# Designing a minibinder against a Pseudomonas HEPN domain protein

The target is an Apea-like HEPN domain-containing protein from an unclassified Pseudomonas.

Target sequence, possibly a single domain: MKFLYIVGLTDLHISSTIETPIKIASNIFITNNKELITLLIPKNKIPLIGLLEYEFLTSGIPVIFHTGECLIEEASHIEVINFLRSSHSILFSLWMTRDCSVNCDTGYAIGLDNEALHSNSLNLDYSFSNGKNSLLTIDLSELESACALADVTFKGLKEQNTPSHTTLQKKTGRINISTYHLQMARSANDLAIKVSTYCSFFESLFSTTTTELSHQLSERIAFFLTNTPHERLDIFKKTKKAYGIRSKAVHGDIIQEKDLKDLVATSQHCDSIARKIYYNLLTSKETHKLFEGTNETIDNHMRNLIFGITSAVGDQIPK

Starting minibinder: MSKIEEFKEGLRRNPDALRYFKDRYGDEFIRVIEANDDETLNQFVKRVPMRILRKVFPGYARR

Predicted complex (target, then binder):
Amino acid sequence: MKFLYIVGLTDLHISSTIETPIKIASNIFITNNKELITLLIPKNKIPLIGLLEYEFLTSGIPVIFHTGECLIEEASHIEVINFLRSSHSILFSLWMTRDCSVNCDTGYAIGLDNEALHSNSLNLDYSFSNGKNSLLTIDLSELESACALADVTFKGLKEQNTPSHTTLQKKTGRINISTYHLQMARSANDLAIKVSTYCSFFESLFSTTTTELSHQLSERIAFFLTNTPHERLDIFKKTKKAYGIRSKAVHGDIIQEKDLKDLVATSQHCDSIARKIYYNLLTSKETHKLFEGTNETIDNHMRNLIFGITSAVGDQIPK
Amino acid sequence: MSKIEEFKEGLRRNPDALRYFKDRYGDEFIRVIEANDDETLNQFVKRVPMRILRKVFPGYARR
Repeated sequence: MKFLYIVGLTDLHISSTIETPIKIASNIFITNNKELITLLIPKNKIPLIGLLEYEFLTSGIPVIFHTGECLIEEASHIEVINFLRSSHSILFSLWMTRDCSVNCDTGYAIGLDNEALHSNSLNLDYSFSNGKNSLLTIDLSELESACALADVTFKGLKEQNTPSHTTLQKKTGRINISTYHLQMARSANDLAIKVSTYCSFFESLFSTTTTELSHQLSERIAFFLTNTPHERLDIFKKTKKAYGIRSKAVHGDIIQEKDLKDLVATSQHCDSIARKIYYNLLTSKETHKLFEGTNETIDNHMRNLIFGITSAVGDQIPK
Repeated sequence: MSKIEEFKEGLRRNPDALRYFKDRYGDEFIRVIEANDDETLNQFVKRVPMRILRKVFPGYARR
């Protein structure tokens, strides 16, 4: 059975028409070309998917698609989930280069030689670090860079990018737990919860104890990210402020207008730091191996950073 | 009933959706409501996830 897998992206505008679909993973492509998308979806399928969804997918928004074959219809339910996980890689790649609220909408598996239709979603709803949704406009060069990053970086991590249960599983570890917290932080509507959840992301990677260690974690992150003393102090102070906001959010304290400006700035800081950490986690084998290690391995590495035996991660961190 | 009136009625029935639009879109959402016309609404909803639109538009709830 032959299927078209297709999903639209919200809050993303590509300034030029993509004449030839761009690869984001094996046999998975992105385009905004209305004419191509209308050819992908046979007109006799419009009653099946509905006119409103057809108009959405053919409106000139970016669309991710894949054509594949399934031996049995039940396989198409699994394949649409795998398609969405692969499609989600471009969202992380875009976010690793800039703050954004780009999301996948409902994904569809459309039977091309039968009447099958399946839908699913990742149930993720990212906002900008300031808590808003806003249209991101990029040119083809920026899109091509993000697609190249998605194809290379996420090839081995597809199973790790799935939201996990709160219960422990065989492959549950620091990286999987941190990915869950990052997705939740980026999806939070409330800025105080957003900051608090970014702090959970930091703790899941950098903490080696069961106690809250705002000073230790702020210090570890600062030394991990940069060798420049003034940048270390700036990262330390802003990260420690995030832990202060987390404490107030837990107790339900009233947020004043001055604190609201600090809250936005702190959320933006957390997102920027999380981006640098996550970029290195996905693109550096050494960083990936470090956070797969034991508490002792992490403690030793952080100690070596503080005493100047080991240098901070890479010089080419995207903004 | 016009599309904008269906949208407003859907928001009245779903306070969580109303909060979502206020939180995520702020003044842009307010301007859509104040414009009170289908064309302005149509441009706005192109940016909104279908799962949210299904909560406020009866037409999106049909399958």

Every structure and every effect on binding described here is computed, with no experiment behind it.

Step 1. The substitutions are P49R and R51K. The binder's loop residue Pro49 only grazes the target, while Arg51 in helix 5 bonds to target Asp125 and the Leu124 backbone. The pair ranks better and gives the new working design. Arg49 takes over both bonds, adds a hydrogen bond to the target's Cys104 backbone and rests against Thr10 and Asn103. Lys51 makes little contact, so position 49 seems the better place for an arginine.

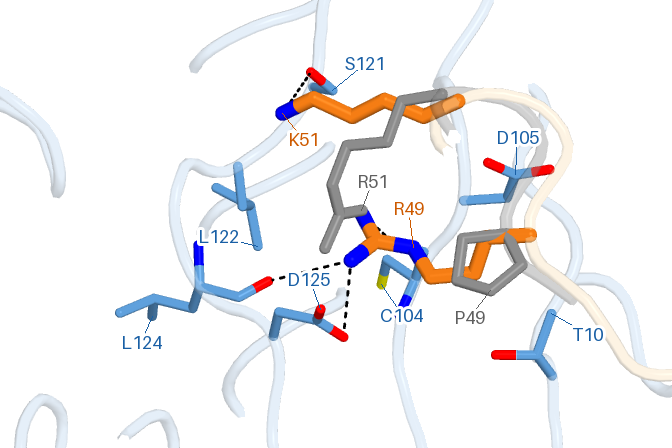
P49R and R51K near target Cys104, Leu124 and Asp125, with old side chains gray, new ones orange and target residues blue. The close-ups each come from a single predicted structure, whose polar contacts are dashed; the description keeps to bonds found in a majority of the models.

Step 2. R24A and Y25H alter helix 2. Binder Arg24 forms a salt bridge with target Asp125 and hydrogen bonds to Asn133, Asn189 and nearby backbone, while binder Tyr25 leans on that same Asn133. The variant ranks far worse and is dropped. It cannot be placed reliably on the target, plausibly because alanine has none of arginine's reach or charge.

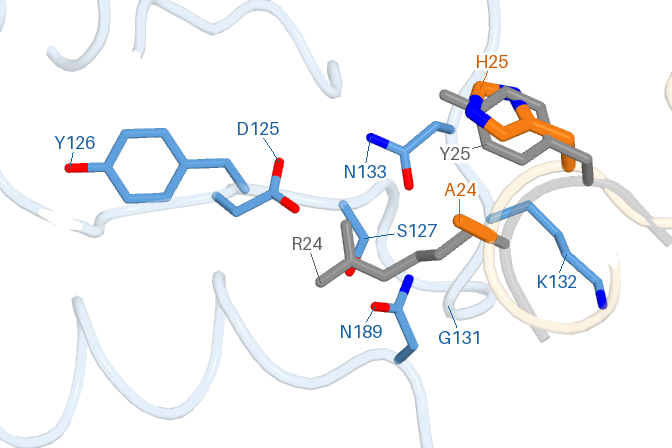
R24A and Y25H beside target Asp125, Asn133 and Asn189.

Step 3. R47G and R54E replace arginines in helices 4 and 5 that pair with target Asp11 and Glu53, respectively. Together they are predicted to diminish binding sharply, and are not kept. No dependable binding mode emerges. Both positive charges are gone, and the new glutamate may repel target Glu53.

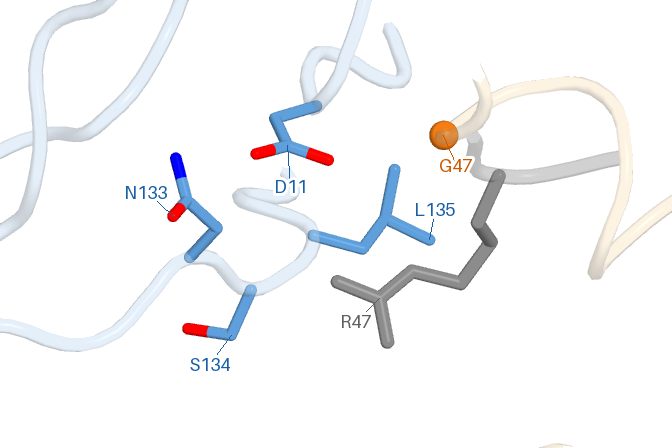
R47G with target Asp11, Asn133 and Leu135.

Step 4. This step combines R24F, Y25H, G26Y and Y60I. Binder Arg24 and Tyr25 meet the target around Asn133, and in the binder's loops Gly26 brushes target Lys132 and Tyr60 lies against target Leu52. The result is far inferior by the score and is set aside. Its placement is uncertain, but a phenyl ring cannot reproduce Arg24's polar bonds, which may account for the loss.

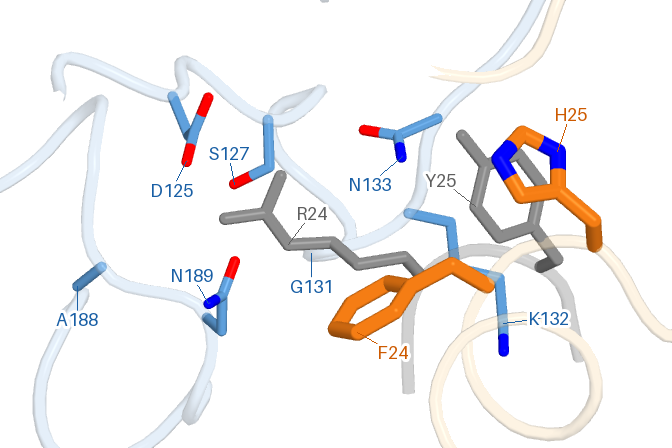
R24F and Y25H near target Asp125, Lys132 and Asn133.

Step 5. R54E and Y60F change the arginine paired with target Glu53 and the tyrosine on target Leu52. They are predicted to be strongly deleterious, so the working design stands. Phe60 still covers target Leu52, but Glu54 finds no lasting partner. Binder Arg49 also gains a salt bridge to target Asp105 while losing its bonds to the target backbone. Charge reversal at 54 looks the likelier cause.

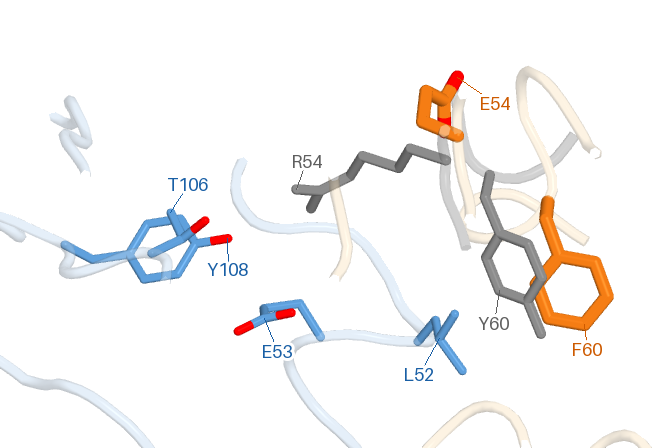
R54E and Y60F beside target Leu52, Glu53 and Tyr108.

Step 6. Next come Y20K, R49G, K51D and R54W. Binder Tyr20, in helix 2, and Arg49 both hold target Asp125, Lys51 sits at the edge of the interface, and Arg54 pairs with target Glu53. This set ranks much worse and is discarded. The model finds no convincing complex, probably because an acidic surface loses several partners and faces a new aspartate.

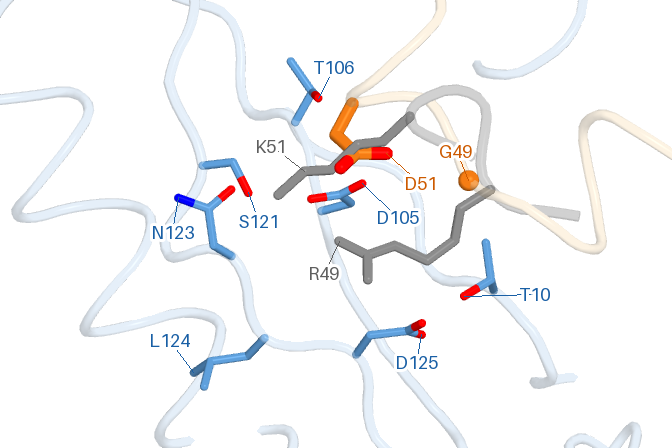
R49G and K51D near target Asp105, Leu124 and Asp125.

Step 7. D16E, Y25F, M50L and Y60R arrive together. Asp16 in helix 2 has no stable contact, Tyr25 touches target Asn133, Met50 in helix 5 lies on target Leu52 and Asp105, and Tyr60 also meets target Leu52. The combination is predicted to boost binding greatly and becomes the working design. Leu50 nestles among target Glu53, Phe56, Asp105 and Tyr108, and Arg60 adds a hydrogen bond between its backbone and that of target Leu52. Phe25 keeps its packing, and Glu16 stays unengaged. Elsewhere, binder Lys46 now reaches target Ser59 and Ile61, and binder Arg47 reaches target Leu135. Leucine's fit against the aromatic rings may help, though no substitution is tested alone.

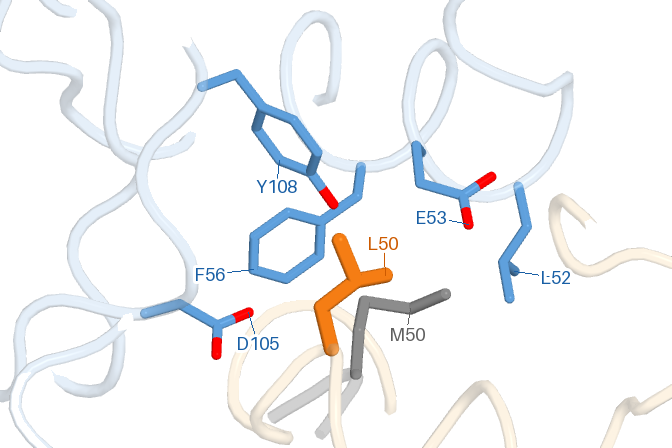
M50L among target Glu53, Phe56, Asp105 and Tyr108.

Step 8. F25Y and R49P restore starting residues, alongside T40S and A61R. Phe25 touches target Asn133, and Arg49 now bridges target Asp105 and Asp125. Thr40 in helix 4 has no regular partner, and the loop residue Ala61 skims target Leu52 and Glu53. By the score the variant is greatly inferior, and it is dropped. Tyr25 gains a hydrogen bond to target Asn133, but Pro49 hardly engages, Ser40 and Arg61 hold nothing, and binder Arg60 and Arg62 lose contacts. Removing Arg49 is the likeliest cause, in line with step 1.

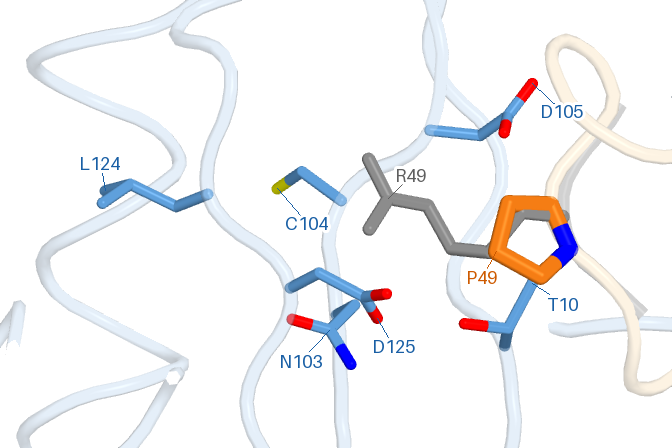
R49P with target Asn103, Asp105 and Asp125.

Step 9. R24K and R54W exchange the arginine at target Asp125 and Asn133, and the one now bonded to target Glu53 and Tyr108. Predicted binding diminishes steeply, and neither is retained. No trustworthy arrangement is found. Lysine keeps the charge but lacks arginine's broad hydrogen-bonding head, and tryptophan cannot form a salt bridge, so either could be responsible.

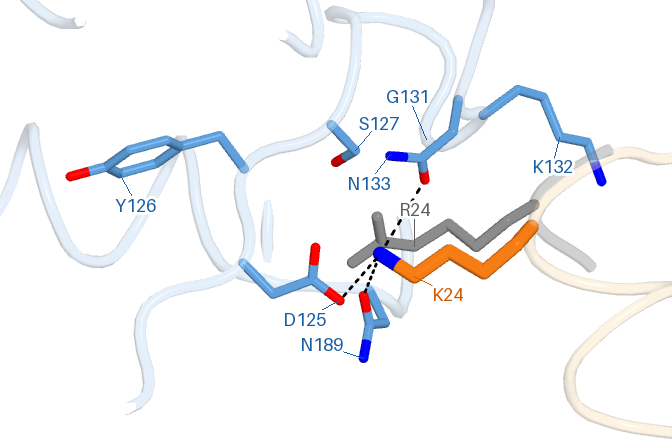
R24K near target Asp125, Tyr126 and Asn133.

Step 10. The substitutions are R49K, L53M, R54F and R60E. Arg49 and Arg54 engage the target's acidic side chains, Arg60 holds target Leu52, and Leu53 in helix 5 lightly contacts target Leu52 and Phe56. The design ranks far worse and is left behind. With its position unresolved, contacts cannot explain why, although losing positive charge near target Glu53 is a reasonable suspect.

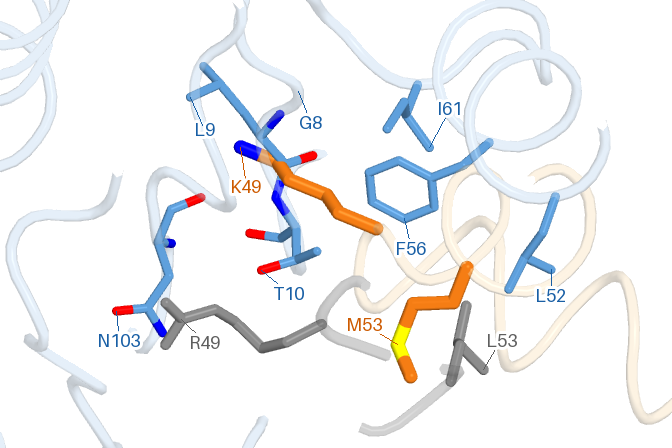
R49K and L53M, overlaid on the working design's pose, near target Thr10, Phe56 and Asn103.

Step 11. Y20F, R24Y, R54H and A61V affect the helix 2 partners of target Asp125, the arginine at target Glu53 and the alanine skimming target Leu52. The set is predicted to be highly deleterious and is not adopted. The modelled complex is unreliable. Losing Tyr20's hydroxyl and both arginines probably leaves the target's carboxylates short of partners.

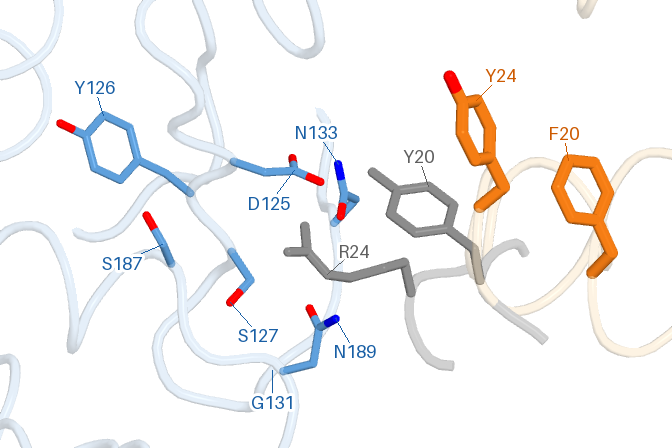
R24Y and Y20F, overlaid on the working design's pose, beside target Asp125, Asn133 and Asn189.

Step 12. R47M replaces the arginine that pairs with target Asp11 and rests on Leu135, while A61I enlarges the alanine near target Leu52. The pair ranks much worse, leaving the working design unchanged. No clear docking results. Methionine is long but uncharged, so the missing salt bridge may matter, as in step 3. Crowding at position 61 is also possible.

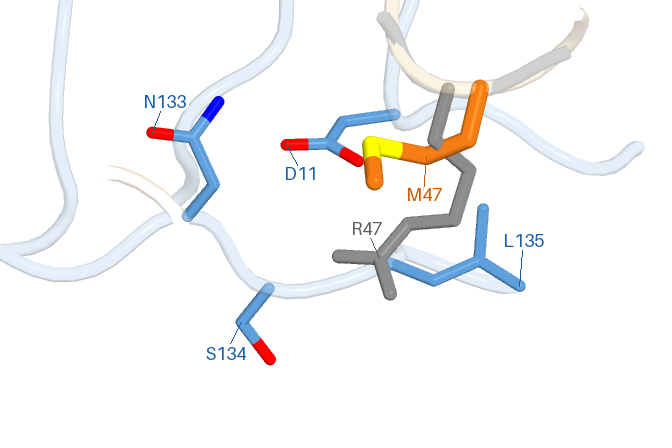
R47M, overlaid on the working design's pose, with target Asp11 and Leu135.

Step 13. Y20N, R24D, L50N and R60L change the helix 2 residues on target Asp125, the leucine against target Phe56 and Tyr108, and the arginine on target Leu52. This variant is far inferior by the score and is discarded. It has no well-defined placement. Asp24 would likely repel target Asp125, and polar Asn50 seems poorly matched to the aromatic patch.

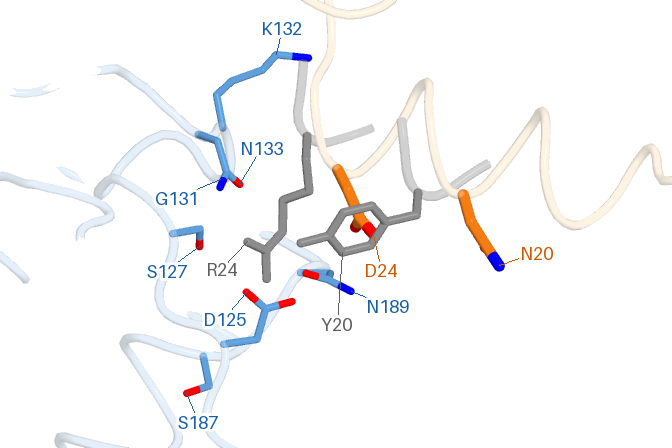
R24D and Y20N, overlaid on the working design's pose, near target Asp125 and Asn133.

Step 14. R24K returns with G26S, R54A and R62N. Arg24 holds target Asp125, Gly26 borders target Lys132, and Arg54 bonds to target Glu53 and Tyr108. Arg62, in the binder's tail, contacts target Leu48, Ile49, Glu53 and Leu117. The changes are predicted to diminish binding greatly and are rejected. Lys24 retains only target Asn133, and binder Tyr20 lets go of target Asp125, suggesting that charge alone cannot sustain this network. Ser26 and Ala54 scarcely contact the target, and Asn62 shifts to target Pro47 and Gly50, so several losses may contribute.

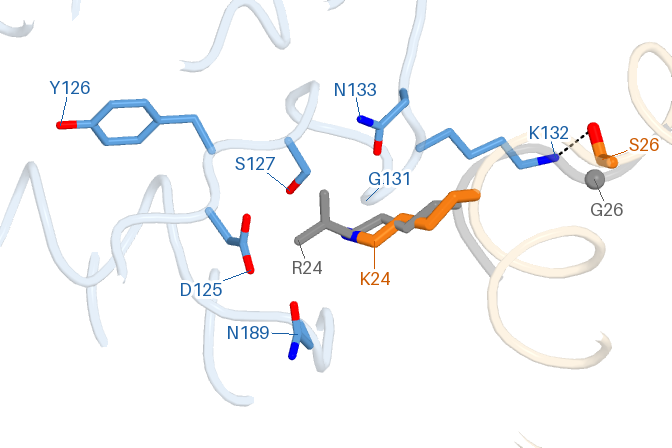
R24K and G26S beside target Asp125, Lys132 and Asn133.

Step 15. L50V and R54A shorten the helix 5 residues that share target Glu53 and Tyr108. The variant ranks far worse and is not carried forward. Its binding geometry is uncertain. Valine may fall short of the aromatic rings and is less suited to a helix, while alanine gives up the salt bridge.

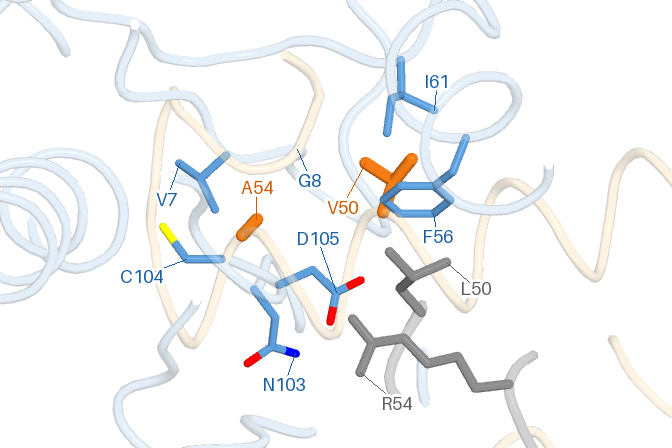
L50V and R54A, overlaid on the working design's pose, near target Phe56, Ile61 and Asp105.

The best design is the one from step 7, carrying D16E, Y25F, P49R, M50L, R51K and Y60R. It ranks far better than the start, and its interface is predicted with confidence.

Final sequence: MSKIEEFKEGLRRNPEALRYFKDRFGDEFIRVIEANDDETLNQFVKRVRLKILRKVFPGRARR

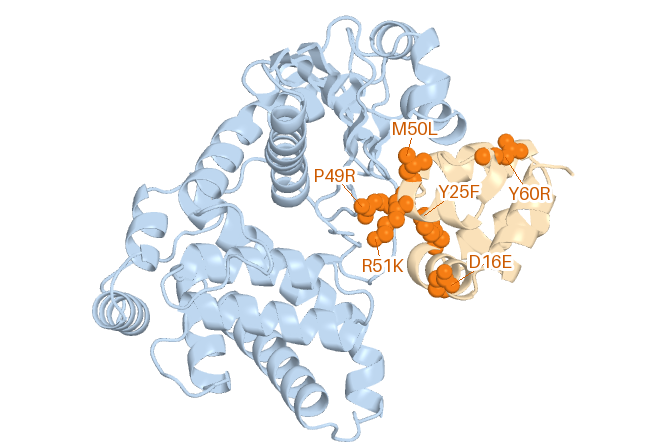
The final complex, with the target pale blue, the binder pale orange and side chains that differ from the start as orange spheres.

For this target, the predictions favor arginines that reach acidic side chains and, where possible, nearby hydrogen-bond acceptors. Binder Arg24 serves target Asp125, Asn133 and Asn189, supported by the binder's Tyr20. Arg49 spans target Asp105 and Asp125, Arg47 pairs with target Asp11, and Arg54 meets target Glu53 and Tyr108.

Around these charges, the preferred design has a leucine at 50 against target Phe56 and Tyr108, an aromatic ring at 25 on target Asn133, and a tail whose Arg60 and Arg62 grip the target's Leu48 to Glu53 stretch through packing and backbone bonds.

The predictions disfavor neutralizing or reversing the interface arginines, swapping those at 24 or 49 for lysine, putting a smaller or polar residue at 50, and possibly adding bulk at 61. Because every step changes several residues, each of these preferences remains an inference.